# Tuning a helical minibinder against ribonuclease VapC

The binder covers a largely helical surface of ribonuclease VapC from the Terrabacteria group, where leucines, alanines and a proline form a nonpolar patch bordered by acidic side chains and exposed backbone. Every structure and outcome here is a computational prediction, untested by experiment.

Target sequence: MQFVLDCSVAISWCLVDENNDYADGILAMMPDSEAFVPLIWSLEIANVLLVAERRNRITTEQSSEAIALLQSLLIQVDMATDAFALGAILELGRREALASYDAAYLELAMRLGLPLATTDTRLAEAATRCGVALVTVNGENA

Starting minibinder, 79 residues: RRKQRIIYYYYVVQRRLYRNPEAFTEEDYEELDIVKGYVERMQRLLDRGLPEEDREEFRELEREAKRHLSRLRRFYKEQ

Structure prediction before any mutation:
């Protein structure tokens, strides 16, 4: 299956103390899936890991394990995100009242014609308004 | 990027251990620790880009990790 993977889902995998049935269901699909992410994705993950470490929520070993998990998956970085940042992504963020980082995921899903996997309810609602399908797990949506 | 199914399954089991440690026996802990050692070595080879000269070693590590991980199958294969 092919879909755009919002960092909210991957963050749930990285933070071992989080329990989210939707995110776990997406993780179970990953061996047989190809995920697509905007160029900012790696920096978002790195920032979350840094914040979690500084708050003593996870150890640096746990961060390294999370990174190794993500690297074991087929996650394709969209190299065109930067070209759309100040145009289509900015316009979409204005229209849907999204931060630019969230708008980047929605814009990517629209441009590629792919469904979106997210645990962020605001992004999920914006996706629905834009005609972007949400990836479901056993009938569950974010 | 290439899918790494053995590394994926190892971390799925690790997440299960964190959430429900009482489901794991002493033998399960021993097997998981062995798998961890192999996965760490596999990851170091991947971090170097897995050049041709490392691929035989990587396959051997993967086979050994899989052998031990198969004893933990109930934790990463859905029932």
């Amino acid at each position: 299956m092919q879909f755009v993977l919002d960092c909210s889902v991957a963050i749930s995998w990285c933070l071992v103390d989080e329990n989210n049935d939707y995110a776990d269901g997406i993780l179970a699909m990953m061996p047989d899936s190809e995920a697509f992410v905007p160029l900012i994705w790696s920096l978002e993950i790195a920032n979350v890991l840094l914040v979690a470490e500084r708050r003593n929520r996870i150890t640096t070993e746990q961060s390294s394990e999370a990174i190794a998990l993500l690297q074991s998956l087929l996650i394709q970085v969209d190299m065109a995100t930067d070209a759309f940042a100040l145009g289509a992504i900015l316009e979409l963020g204005r229209r849907e009242a999204l931060a630019s980082y969230d708008a980047a995921y929605l814009e990517l899903a629209m441009r590629l014609g792919l469904p979106l996997a997210t645990t962020d309810t605001r992004l999920a609602e914006a996706a629905t308004r834009c005609g972007v399908a949400l990836v479901t797990v056993n009938g569950e949506n974010a | 990027r290439r899918k790494q199914r053995i590394i994926y399954y190892y971390y799925v089991v690790q997440r299960r251990l964190y959430r429900n440690p009482e489901a794991f026996t002493e033998e399960d802990y021993e097997e998981l620790d062995i798998v961890k050692g192999y996965v760490e070595r596999m990851q170091r080879l991947l971090d170097r880009g897995l050049p041709e000269e490392d691929r035989e070693e990587f396959r051997e590590l993967e086979r050994e990790a899989k052998r031990h991980l198969s004893r933990l199958r109930r934790f990463y294969k859905e029932q």

The binder's first helix lies across this patch, running from target P31 and S72 at one end to target V16 and D24 at the other. Each mutant is made from the running best, initially this starting design.

## D33→G + K77→P

Neither binder D33, in helix 2, nor K77, in the C-terminal loop, holds a steady target contact. With glycine and proline in their places, predicted affinity is higher, and the mutant becomes the running best. P77 rests against target A28, while G33 makes no lasting contact. Proline may settle the tail, though the two effects cannot be separated.

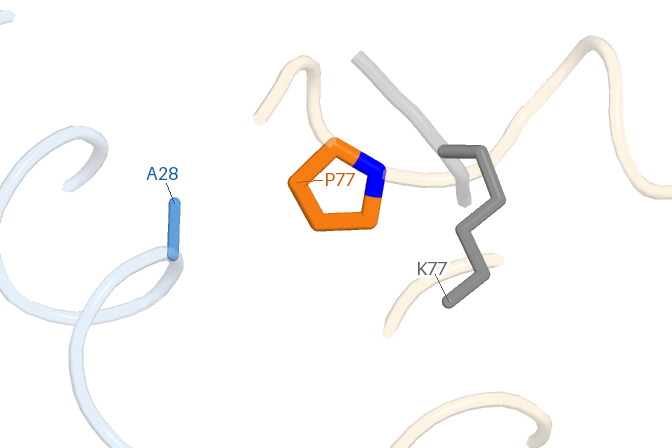
K77→P near target A28, with the old binder overlaid on the new pose, the old side chain gray, the new orange and target residues blue. In every panel, a dashed line is a polar contact in that particular model; only those that persist from model to model count as bonds in the text.

## R1→H + Q14→K + R16→E

Binder R1 only grazes target Q71, L73 and L74, and Q14 and R16 have no steady partners. This mutant scores above the running best, and all three substitutions are kept. K14 forms a salt bridge with target E65, and binder Y18 gains packing against target Q62 and E65. These gains plausibly outweigh lost hydrogen bonds to target E18 and Q71.

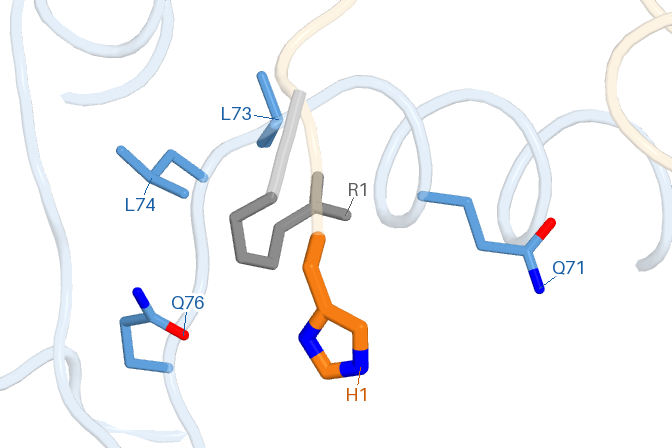
R1→H beside target Q71, L73, L74 and Q76.

## Q4→N + V12→L

Binder Q4 lies against target S72, sharing a backbone hydrogen bond, and V12 touches target L27. The pair ranks worse. N4 keeps the bond but loses the packing, perhaps because it is shorter. L12 still meets L27, while binder Y18 leaves target Q62 and E65.

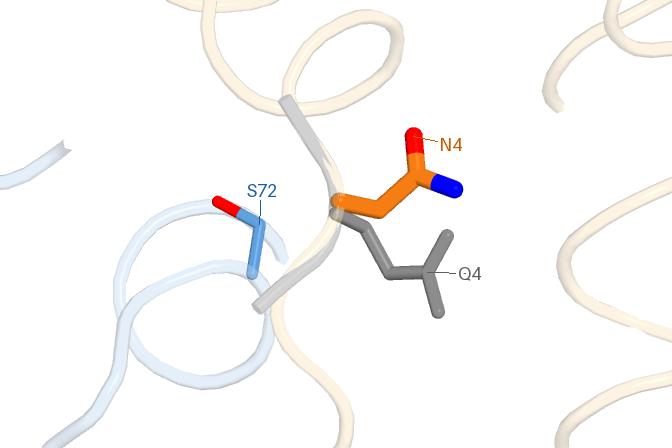
Q4→N beside target S72.

## K3→F + R15→Y

Binder K3 contacts target P31 and L74. R15 pairs with target D24, hydrogen-bonds to the backbone of S12 and W13, and leans on W13 and L27. Predicted affinity is far lower. F3 loses a hydrogen bond to P31, and Y15 touches only target V16, suggesting that tyrosine cannot replace arginine's polar network.

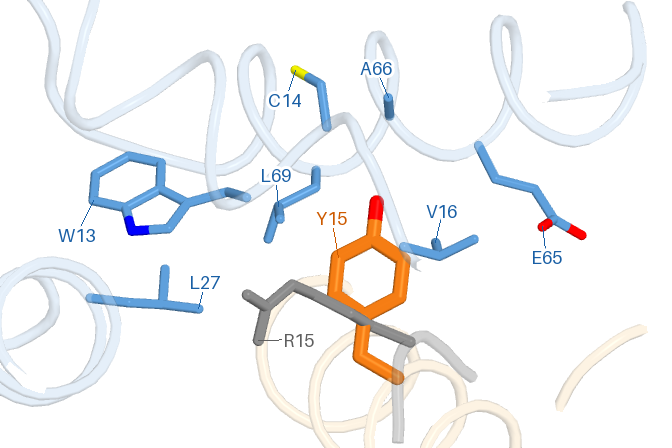
R15→Y among target W13, V16, L27 and L69.

## Q4→R + Y29→R + Q43→E

Binder Q4 contacts target S72, whereas Y29 and Q43, in helix 2, lack steady contacts. The combination is computed to be favorable and becomes the running best. R4 packs against S72 without the backbone bond, E43 brushes target A68, and binder K3 loses its bond to target P31. These contacts do not explain the gain.

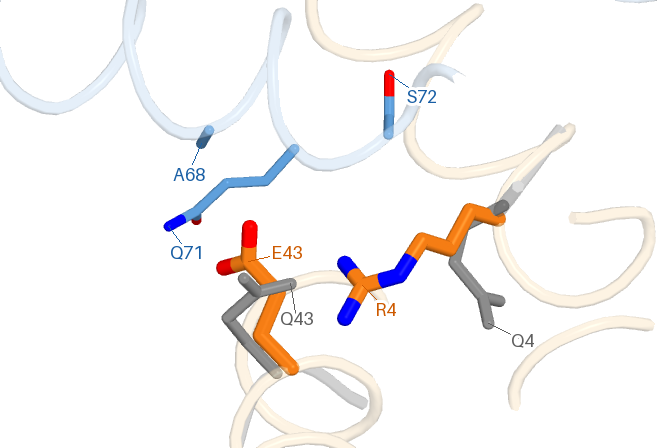
Q4→R and Q43→E near target A68, Q71 and S72.

## R5→E + I7→S + Y11→R

Binder R5 engages target P31 and D32, I7 meets target S72, and Y11 covers target E65, A68 and L69. The mutant scores below the running best. E5 disengages, probably repelled by D32, and S7 scarcely reaches the surface. R11 gains a salt bridge to E65, but binder K14 loses its own.

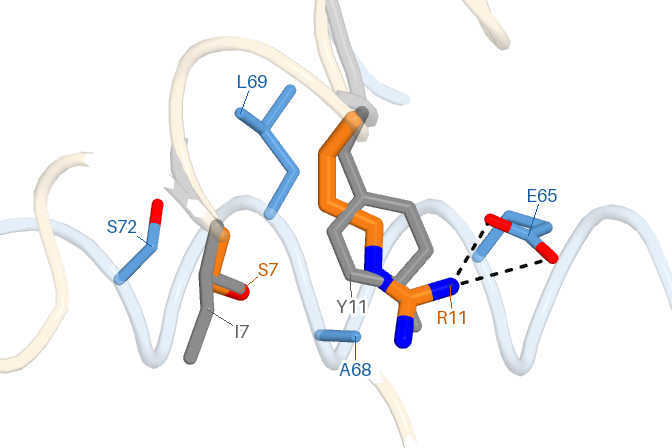
Y11→R and I7→S facing target E65, A68, L69 and S72.

## H1→R + Y18→N + P77→K

In the running best, H1 rests on target L73 and L74, and P77 on target A28. Y18 spans target V16, Q62 and E65, hydrogen-bonding to E65. These substitutions are expected to hurt. N18 loses only Q62, but R1 and K77 both detach, so the cost may lie partly at the binder's ends.

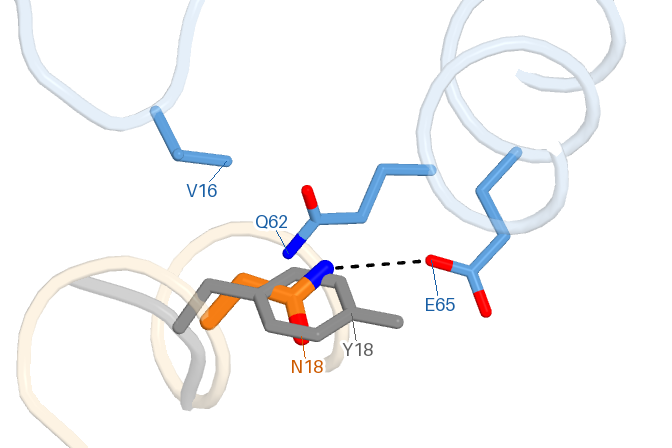
Y18→N near target V16, Q62 and E65.

## H1→R + G33→E + P77→K

The same reversions at binder H1 and P77 now accompany a substitution at G33, which has no steady partner. The mutant ranks worse. R1 loses the target leucines, K77 only skims target A28, and E33 adds no contact. With Y18 retained, this supports a role for the terminal contacts, although G33→E could contribute.

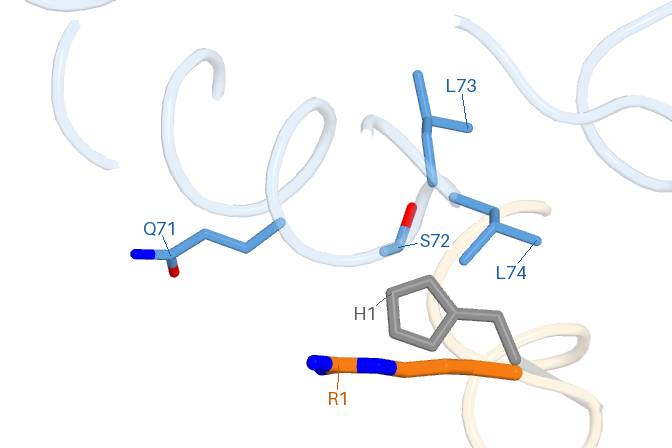
H1→R beside target Q71, S72, L73 and L74.

## P77→Y + E78→L

Binder P77 sits on target A28, which E78 touches lightly. Predicted affinity is lower. Neither replacement holds a contact, and binder I7 leaves target S72. Proline's constrained shape may matter more here than hydrophobic bulk.

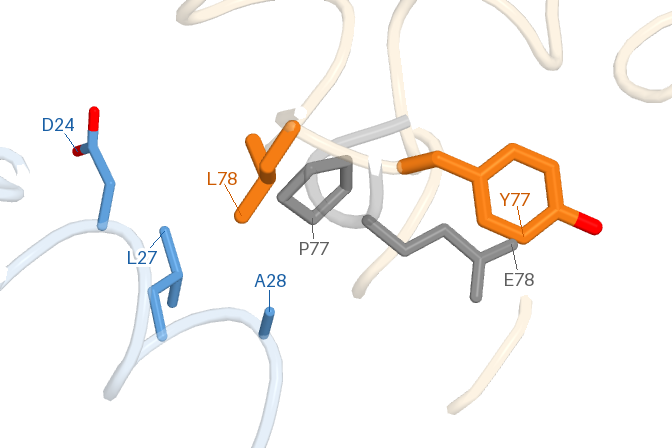
P77→Y and E78→L near target D24, L27 and A28, with the old binder overlaid on the new pose.

## R4→F + K14→E + P77→V

Binder R4, K14 and P77 contact target S72, E65 and A28, respectively. The mutant scores far below the running best. It cannot be placed reliably on the target, so its contacts are unknown. Repulsion between E14 and target E65 is a reasonable suspect.

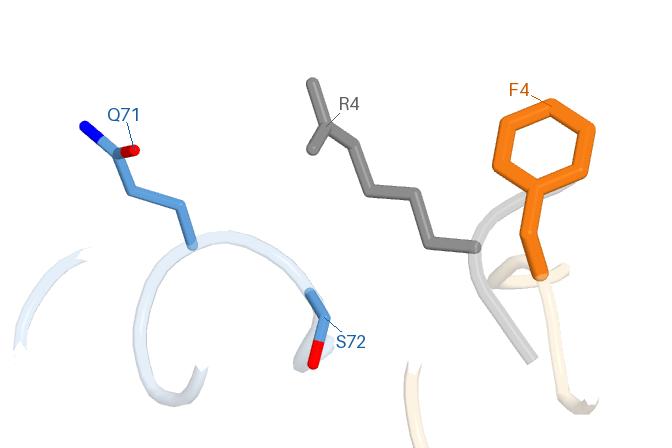
R4→F near target Q71 and S72.

## Y8→P + Y11→I + R15→I

Binder Y8 nestles among target L27, P31, L69 and L73, hydrogen-bonding to the L27 backbone. Y11 covers target A68 and its neighbors, and R15 bridges to target D24. Replacing all three is computed to be strongly unfavorable. The binder shifts, leaving P8 on target P31, I11 on S72 and L73, and I15 on the leucines. Proline probably distorts the helix, and none of these side chains can restore the polar bonds.

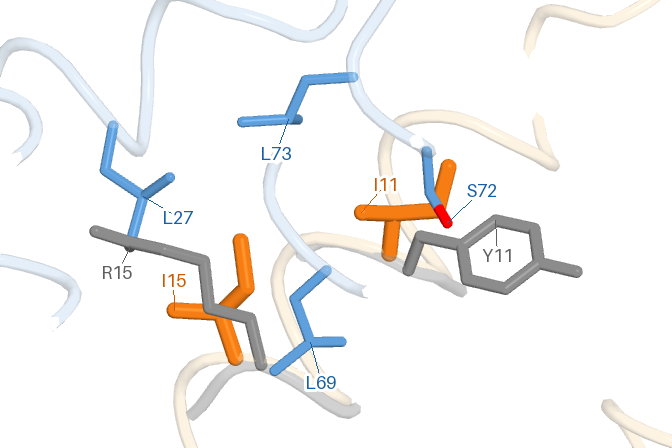
R15→I and Y11→I near target L27, L69, S72 and L73, with the old binder overlaid on the new pose.

## Y18→F + E78→S

Binder Y18 hydrogen-bonds to target E65, while E78 grazes target A28. The pair ranks far worse. F18 still meets target V16 and E65 but loses the bond and the Q62 contact, and S78 still grazes A28. The missing hydroxyl is a likely contributor, though it may not explain so large a drop.

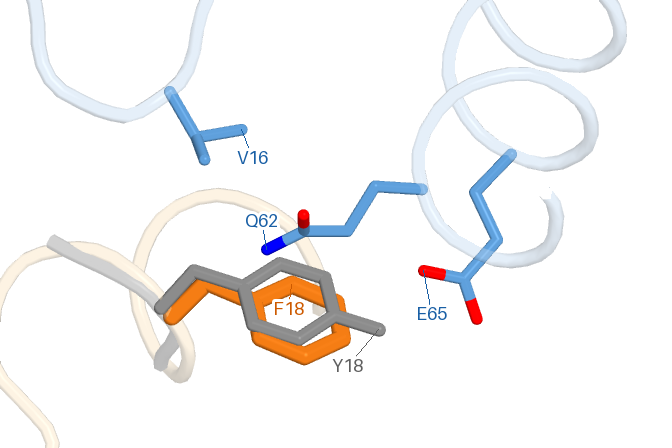
Y18→F facing target V16, Q62 and E65.

## Y18→D + M42→R + F58→Y

Of these binder residues, only Y18 steadily contacts the target, at V16, Q62 and E65. M42 and F58 lie in helices 2 and 3. Predicted affinity is lower. R42 and Y58 add no contacts, and D18 keeps V16 but probably repels E65. It also lacks the hydrogen bond, yet the penalty is milder than with F18, so that bond alone cannot set the ranking.

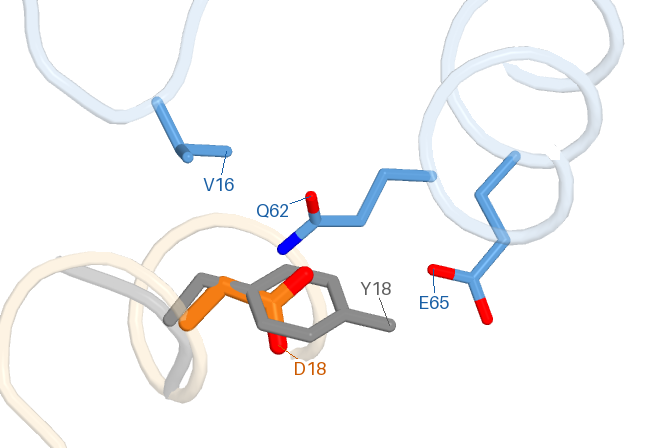
Y18→D beside target V16, Q62 and E65.

## R4→H + K14→R

Binder R4 lies on target S72, and K14 both packs and pairs with target E65. The change is expected to hurt. R14 bridges to target E61 as well as E65 but loses the packing, and H4 hardly reaches S72. An extra salt bridge apparently fails to repay the looser fit.

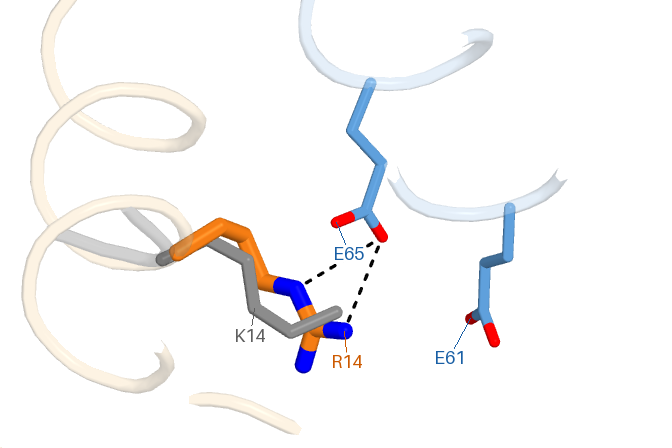
K14→R near target E61 and E65.

## H1→N + Y8→F

Binder H1 touches target L73 and L74, and Y8 occupies the leucine patch. The mutant ranks about level with the running best, which stays in place. F8 keeps the packing without the bond to target L27, and N1 bonds to the target S72 backbone. The ring seems more important than its hydroxyl, unless N1 is compensating.

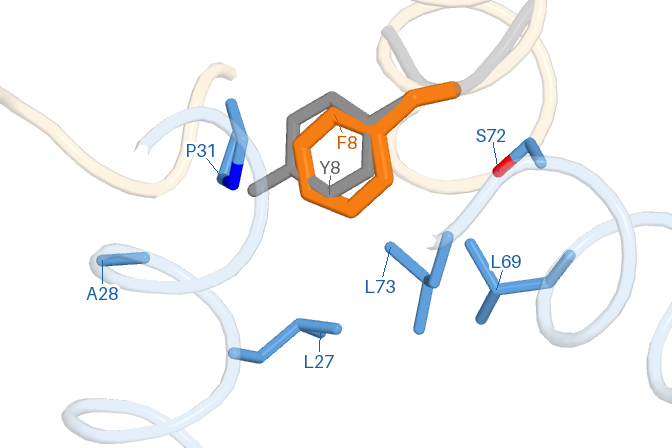
Y8→F among target L27, P31, L69 and L73.

## R4→L + Y8→T + V12→I

Binder R4 meets target S72, while Y8 and V12 share target L27. This mutant scores below the running best. L4 and I12 preserve their positions' contacts. T8 hydrogen-bonds to S72 and touches target L73 but gives up L27, P31 and L69, probably because it is too small to span the patch.

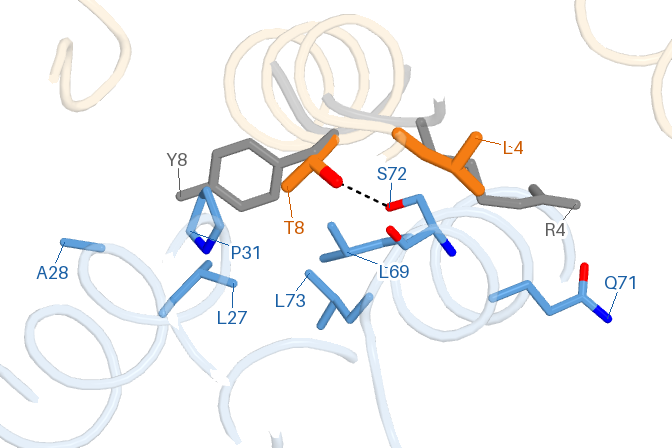
Y8→T and R4→L near target L27, P31, S72 and L73.

## H1→F + R15→L + E78→W

Binder H1 rests on target L73 and L74, R15 ties together target S12, W13 and D24, and E78 skims target A28. Predicted affinity is much lower. F1 moves to target P31, W78 finds no partner, and L15 touches only target V16. Losing arginine's network is again the likely cost, even though binder R19 picks up a bond to S12.

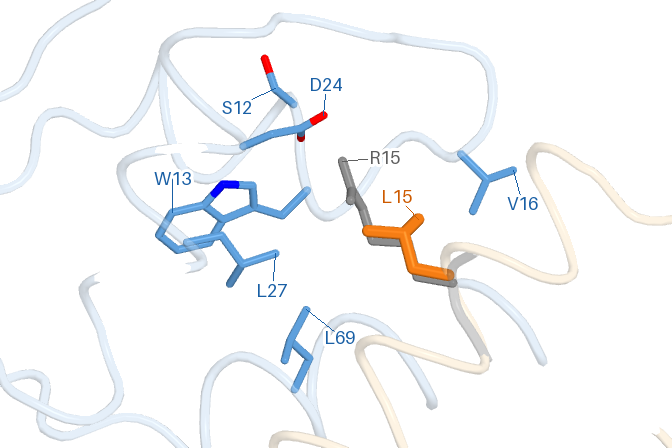
R15→L among target S12, W13, V16 and D24.

## Y8→H + R19→H

Binder Y8 covers the leucine patch, and R19 touches target V16, hydrogen-bonds to target N19 and pairs with target D24. The two histidines are computed to be highly unfavorable. H8 loses target L69 and bonds to S72 instead of L27, while H19 holds only the target E18 backbone. Reduced packing and the lost salt bridge may both count.

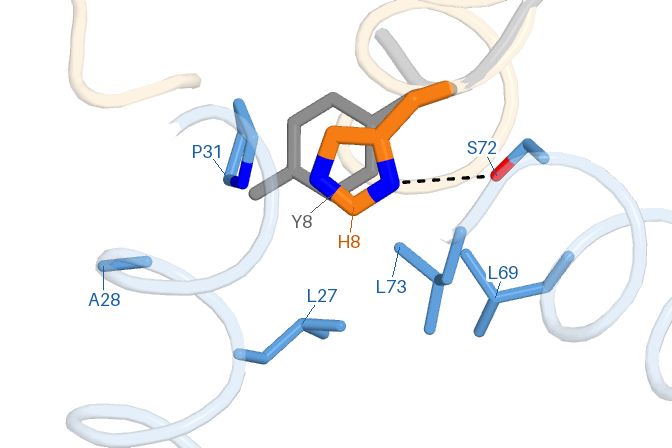
Y8→H among target L27, P31, L69, S72 and L73.

## R4→Q + Y11→F + E78→P

Binder R4 contacts target S72, Y11 lies over target E65, A68 and L69, and E78 brushes target A28. The mutant ranks worse. F11 and P78 keep the same partners, Q4 regains its backbone bond, and binder K3 re-engages, although R15 slips off target L27. The contacts offer no clear explanation.

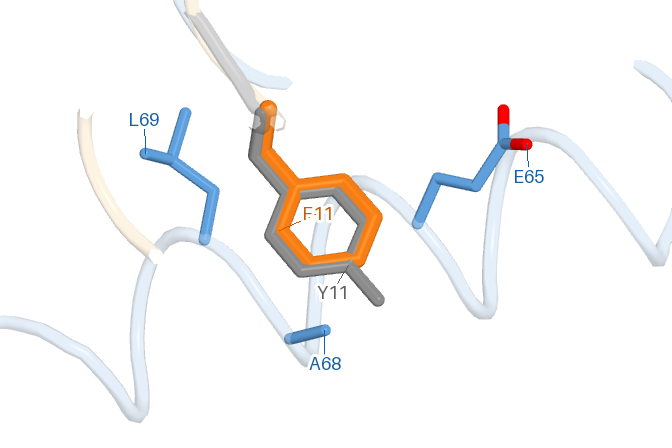
Y11→F facing target E65, A68 and L69.

## What this surface asks of a binder

The overall best design carries R1→H + Q4→R + Q14→K + R16→E + Y29→R + D33→G + Q43→E + K77→P, and its predicted affinity is far higher than the starting design's.

Final sequence: HRKRRIIYYYYVVKRELYRNPEAFTEEDREELGIVKGYVERMERLLDRGLPEEDREEFRELEREAKRHLSRLRRFYPEQ

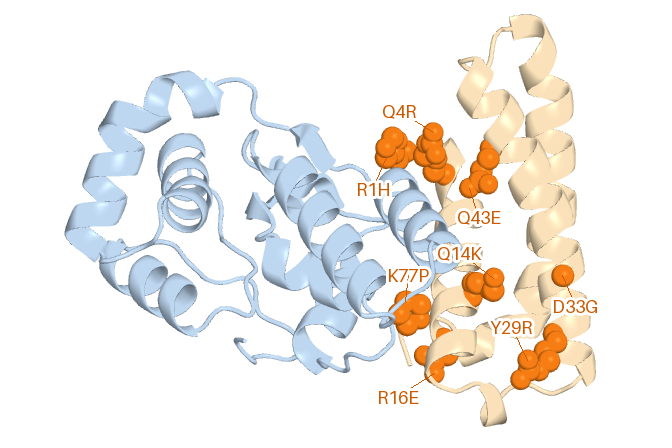
The final complex, with the target pale blue, the binder pale orange and side chains that differ from the start as orange spheres.

Because substitutions always come in groups, the preferences at single positions are inferences. The predictions favor an interface carried by helix 1, with a large aromatic ring at binder position 8, tyrosine or phenylalanine, on the target's leucine patch and Y11 alongside. Around this center they favor basic binder residues facing the acidic rim: R5 at target D32, K14 at target E65, and R15 and R19 at target D24. Every mutant lacking R15, which also bonds to the target backbone, ranks far worse. Tyrosine is preferred at position 18, where it combines packing with a hydrogen bond to E65, while H1, R4, I7 and P77 appear to secure the edges.

The predictions disfavor acidic side chains facing target D32 or E65, proline within the contact helix, small residues at position 8, and hydrophobic bulk in place of R15 or in the binder's tail.